The binder covers a surface of strands and connecting loops on a DUF1934 domain-containing protein from an unclassified Ligilactobacillus, where charged and polar side chains lie alongside a patch of tyrosine, leucine and isoleucine. The binder is a nanobody of 112 residues. All structures and binding outcomes described here are computed from modelled interfaces, not measured.

Target sequence: MAERGIPVNIHIETRHWQDGERDDLTQDVTGHYVQMGDTLYLRYDEQLDNQPPAVVTMRIKADGTVRLSRNHEELQMKLFFAANQRVEATYRTPYGLIPIDTETTNLNVAVNRTPLMGTVAIDYRLYTDGQPLGKYQIRLHFNA

Starting nanobody: EVQLVESGGGLVQAGGSLRLSCVASGIRIQFYLMAWYRQPPGNERDWVATILGKYTKYADSVKGRFTVSRDNAKNTLYLQMNSLEPEDTATYYCWDARGVIWGQGTLVTVSS

Numbering is sequential along each chain and follows no antibody scheme. In the starting model, CDR1 lies against the target's His16 to Asp23 stretch and reaches its Tyr91 and Ile98. CDR2 covers the region around target Ile98, Thr128 and Leu133, CDR3 meets target Gln51, His72, Glu73 and Leu75, and the framework touches target Asp19 and Tyr95. Each candidate is made from, and compared with, the best design so far, called the parent.

If G99S+V100W is engineered into this binder, the target is predicted to find it an essentially unchanged partner. In CDR3, Val100 rests against target His72 and Glu73; the larger tryptophan also reaches Leu75 and hydrogen bonds to Gln51. Binder position 99, however, loses its backbone bond to that glutamine, so gain and loss may cancel. The parent is retained.

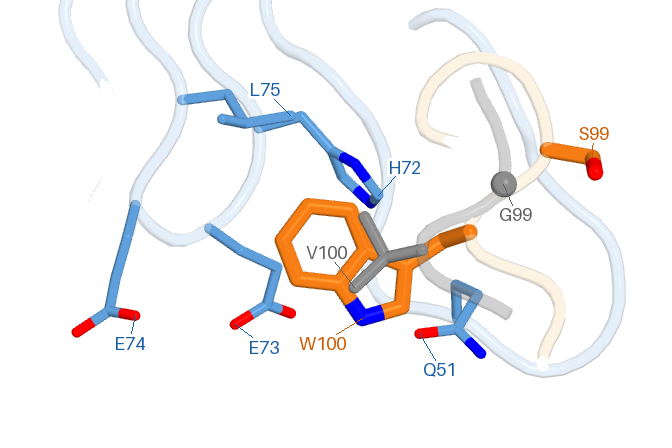
G99S+V100W beside target Gln51, His72, Glu73 and Leu75, with old side chains gray, new ones orange and target residues blue. The close-ups each come from a single predicted structure, whose polar contacts are dashed; some don't hold up in repeat predictions, and the text doesn't count them.

Variant R98Y has a predicted affinity roughly matching the parent's. Arg98 of CDR3 only grazes target Leu48, Arg70 and His72, whereas tyrosine lies against target Leu48 and Arg70, hydrogen bonds to Glu46 and makes a backbone bond to that same arginine. Elsewhere, binder Ile101 gains contact with target Gln51, but binder Tyr32 loses its hydrogen bond to target Asp23, which may offset the gains. The change is not adopted.

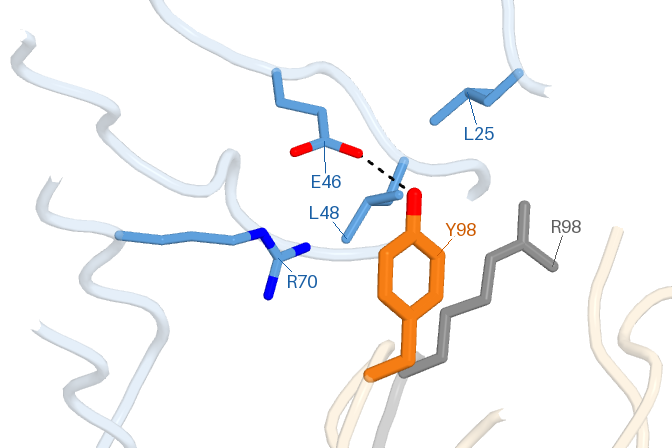
R98Y with target Glu46, Leu48 and Arg70.

For G53R, the computed binding verdict is unfavorable. Gly53 of CDR2 lies just within reach of target Gln18 and Leu133. The arginine variant cannot be placed reliably on the target, so there are no new contacts to interpret, although a long side chain may be hard to accommodate where there was none. Gly53 stays.

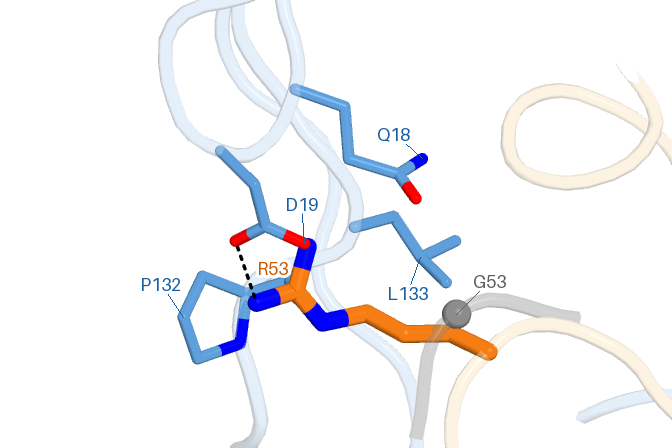
G53R near target Gln18, Asp19, Pro132 and Leu133.

With A97G engineered into the binder, the target is expected to find it a tighter partner. Ala97 of CDR3 has marginal contact with target His72, Leu75 and Tyr91, and glycine keeps only a faint touch on Leu75. The contacts do not explain the gain, although removing the methyl group may let the loop settle more comfortably. This candidate becomes the parent.

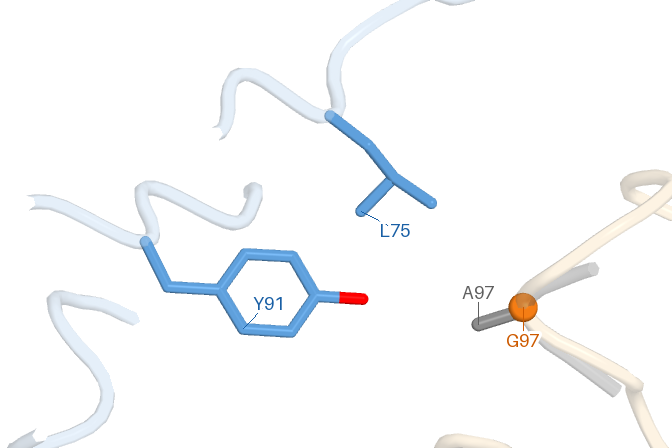
A97G beside target Leu75 and Tyr91.

Variant F31L+G53R has a predicted affinity far below the parent's. Phe31 of CDR1 normally nestles among target His16, Gln18, Glu21, Arg22 and Asp23, while binder Gly53 skims target Gln18 and Leu133. The candidate has no dependable bound model. Leucine may be a poor substitute for a broad, flat ring, but G53R is already unfavorable alone, so the loss cannot be assigned to position 31. Both changes are discarded.

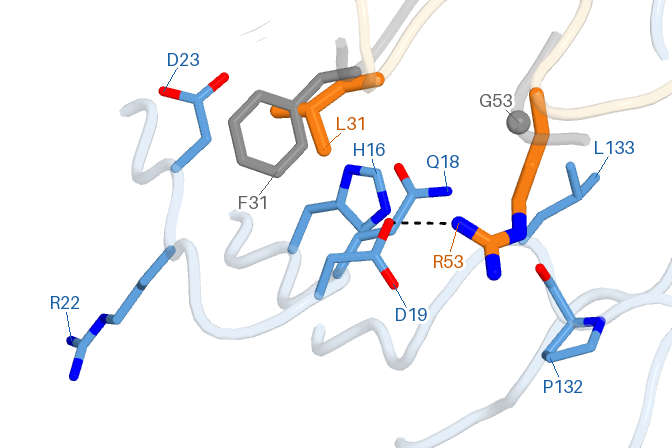
F31L+G53R with target His16, Gln18, Asp19, Arg22, Asp23 and Leu133.

For V100S, the modelled binding verdict is favorable. The valine's nonpolar contact with target His72 and Glu73 gives way to a hydrogen bond between serine and Glu73. A small hydroxyl plausibly suits this acidic neighbor better than a branched hydrocarbon, which offers a carboxylate no polar partner. Ser100 joins Gly97 in the parent.

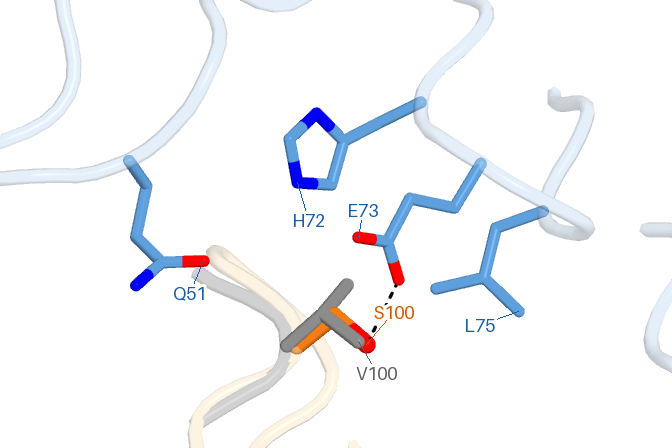
V100S among target Gln51, His72, Glu73 and Leu75.

If R28K+F31T is introduced, the target is predicted to find the binder a much looser partner. In the parent's CDR1, Arg28 forms a salt bridge with target Glu21 and a hydrogen bond to the backbone of Arg22, and binder Phe31 covers the same stretch. No trustworthy arrangement emerges for the candidate. Altering both residues may undermine the loop's hold on this strand, but this pair alone cannot show which matters more. Neither is kept.

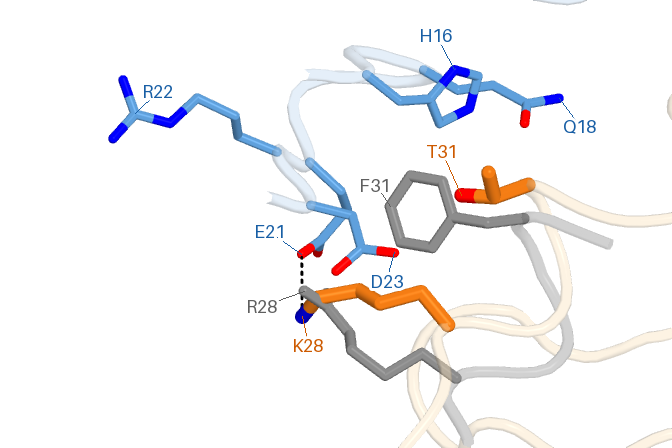
R28K+F31T against target His16, Gln18, Glu21, Arg22 and Asp23.

Variant F31S shows a large decrease in computed affinity relative to the parent. Serine hydrogen bonds to target His16 and Gln18, and binder Asn72 gains a bond to target Asp19, but the ring's extensive packing disappears. Binder Arg28 also loses its bond to the backbone of target Arg22, and binder Gln30 and Tyr55 lose contact with target Glu21 and Thr128, respectively. The new hydrogen bonds apparently cannot replace an aromatic face, even on so polar a surface. The parent keeps Phe31.

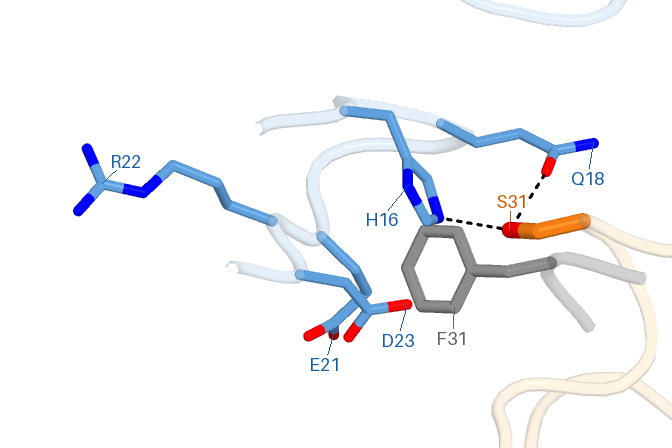
F31S with target His16, Gln18, Glu21, Arg22 and Asp23.

For S100G, the predicted binding verdict is neutral. Glycine gives up the hydrogen bond to target Glu73 and only brushes Gln51 and His72. Contacts of binder Tyr37 with target Tyr95 and of binder Tyr55 with target Thr128 also lapse. Since these losses cost little, the earlier benefit of serine may owe as much to removing valine as to adding a hydroxyl. Ser100 remains in place.

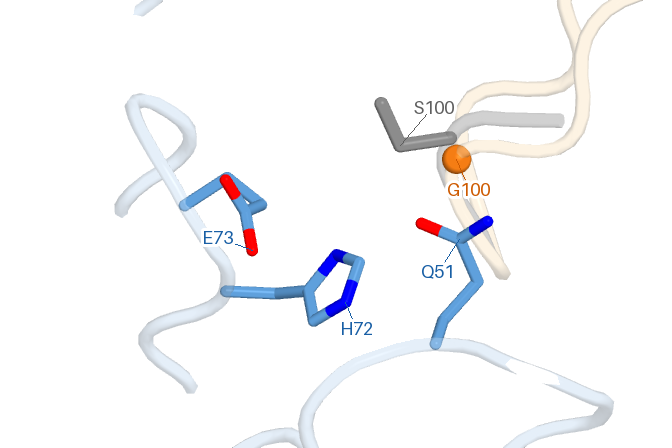
S100G beside target Gln51, His72 and Glu73.

With F31R+G53K built in, the target is expected to find the binder a far looser partner. Long, positively charged side chains replace both the ring that lies on the target's His16 to Asp23 stretch and the glycine near target Gln18 and Leu133. Nearby acidic residues might seem to invite such charges, yet the model yields no reliable bound geometry. Shape may matter more than charge here, though the two effects cannot be separated. The candidate is set aside.

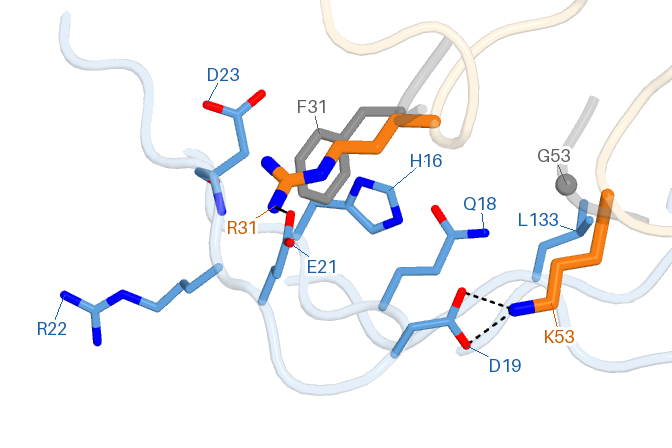
F31R+G53K near target His16, Gln18, Asp19, Glu21, Asp23 and Leu133.

Variant R28K approximately matches the parent in predicted affinity. Lysine preserves the hydrogen bond to the backbone of target Arg22 but loses the salt bridge with Glu21, and binder Tyr37 and Tyr55 again slip from target Tyr95 and Thr128. The salt bridge therefore seems dispensable, which points to F31T as the likelier cause of the loss with R28K+F31T. Arg28 is retained.

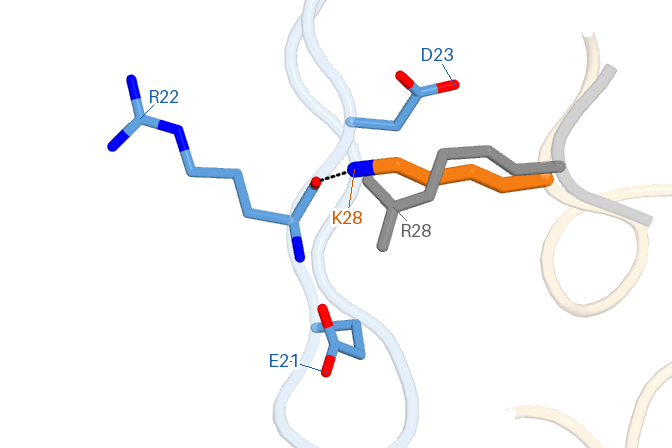
R28K alongside target Glu21, Arg22 and Asp23.

For G53Y, the computed binding verdict is strongly unfavorable. Where glycine scarcely meets the target, tyrosine lies against its Gln18, Asp19, Pro132 and Leu133 and hydrogen bonds to Asp19. Binder Tyr32 gains contact with target His16, while binder Leu52 parts from target Thr128. These mostly added contacts do not account for the decline. Together with G53R, the result suggests that CDR2 needs the small size or backbone freedom of glycine, which the parent keeps.

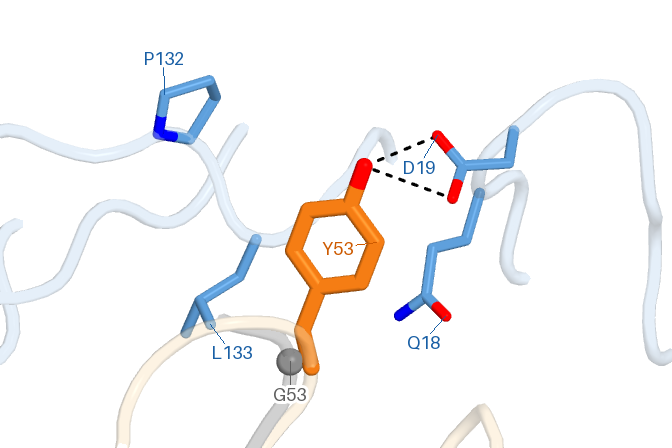
G53Y with target Gln18, Asp19, Pro132 and Leu133.

If Q30M+R98Y is engineered into the binder, the target is predicted to find it a tighter partner. In CDR1, methionine preserves the glutamine's backbone bond to target Gln18 and its contact with Glu21. In CDR3, Arg98 offers only a backbone bond to target Arg70; tyrosine keeps this, rests against that arginine and hydrogen bonds to both it and target Glu46. Binder Trp95 also gains contact with target Pro94, and binder Gly97 a backbone bond to target Tyr91. Replacing a positive charge beside an arginine with a polar ring is chemically reasonable, but R98Y alone is neutral in the starting design, so the gain may depend on Met30 or on the remodelled CDR3. Both changes enter the parent.

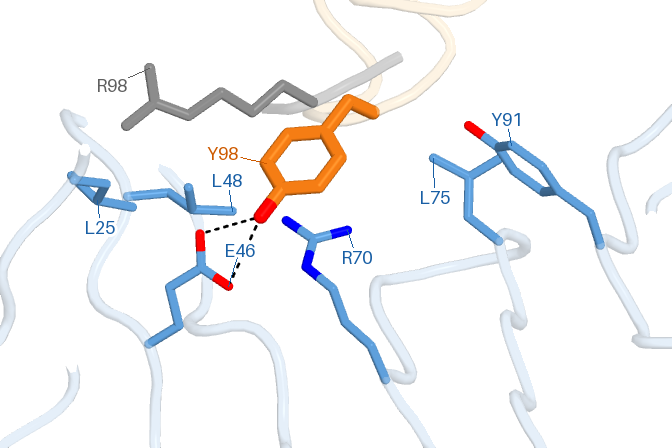
R98Y among target Glu46, Leu48, Arg70, Leu75 and Tyr91.

Variant G99R has increased predicted affinity relative to the parent. Glycine and arginine make the same backbone hydrogen bonds from CDR3 to target Gln51 and His72, so the contacts leave the improvement unexplained. Arginine might restrict the loop's flexibility or complement the acidic residues in this region at longer range. Arg99 is carried forward.

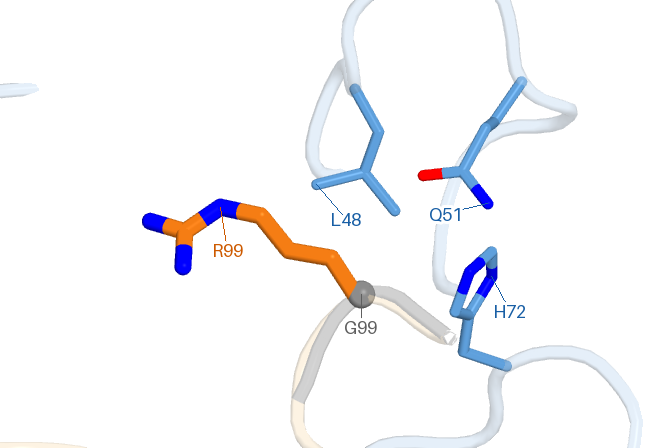
G99R beside target Leu48, Gln51 and His72.

For Y98I, the modelled binding verdict is strongly unfavorable. Isoleucine retains the backbone bond to target Arg70 but loses the tyrosine's packing on that residue and its side-chain hydrogen bonds to target Glu46 and Arg70. In this parent, the ring and hydroxyl appear to engage the charged pair in a way that a short, branched hydrocarbon cannot. Tyr98 stays.

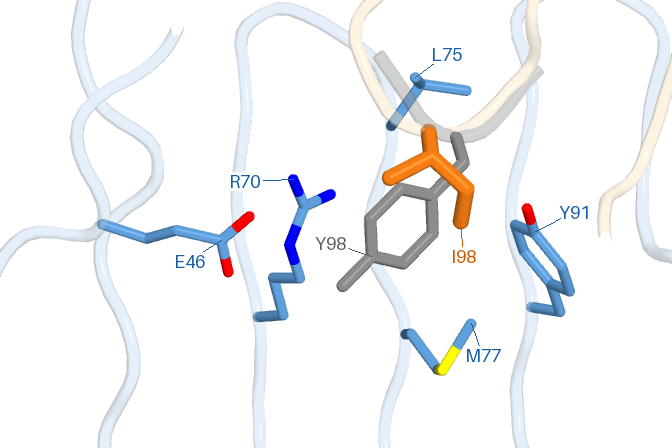
Y98I with target Glu46, Arg70, Leu75, Met77 and Tyr91.

With L33W introduced, the target is expected to find the binder a much looser partner. Leu33 of CDR1 sits against target Tyr91 and Ile98. Tryptophan keeps these contacts, extends to target Leu75, Thr93 and Tyr95, and hydrogen bonds to Tyr95. However, binder Trp95 loses contact with target Pro94, and binder Arg99 its backbone bond to target Gln51, suggesting that the bulky ring displaces CDR3. The change is rejected.

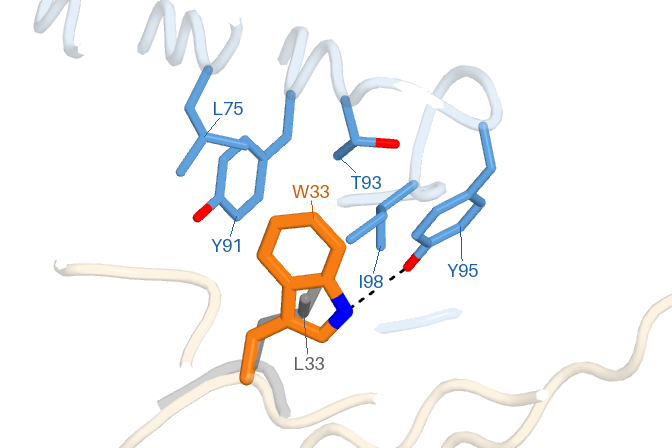
L33W among target Leu75, Tyr91, Thr93, Tyr95 and Ile98.

The best design overall carries Q30M+A97G+R98Y+G99R+V100S. It is predicted to bind far better than the starting nanobody, and its interface is modelled with confidence.

Final nanobody: EVQLVESGGGLVQAGGSLRLSCVASGIRIMFYLMAWYRQPPGNERDWVATILGKYTKYADSVKGRFTVSRDNAKNTLYLQMNSLEPEDTATYYCWDGYRSIWGQGTLVTVSS

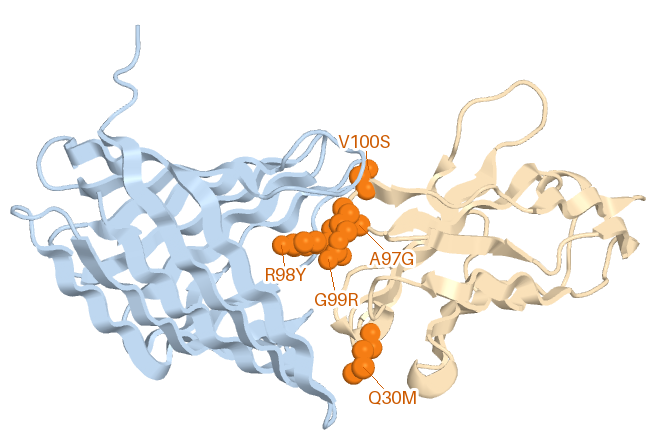
The whole final complex, with the target pale blue, the binder pale orange and side chains that differ from the start as orange spheres.

The predictions favor a binder that holds this target through all three loops. In CDR1, they favor aromatic Phe31 on the target's His16 to Asp23 stretch, arginine or lysine at position 28 to reach the backbone of target Arg22, and a moderately sized leucine at position 33 against target Tyr91 and Ile98. Met30 is compatible, although its own contribution is not isolated. In CDR2, glycine is preferred at position 53, while binder Leu52 and Tyr55 cover target Ile98, Thr128 and Leu133. These two residues are not varied, nor are binder Trp47 and Thr50 on target Tyr95 or binder Trp95 on target Leu75 and Pro94, so their roles rest on contacts alone.

In CDR3, the favored combination is glycine at 97, tyrosine at 98 to engage target Glu46 and Arg70, arginine at 99 with its backbone bonded to target Gln51 and His72, and serine or glycine at 100. The predictions argue against removing the rings at positions 31 and 98, placing a large side chain at 53, or enlarging 33 to tryptophan, even where such changes add contacts or hydrogen bonds.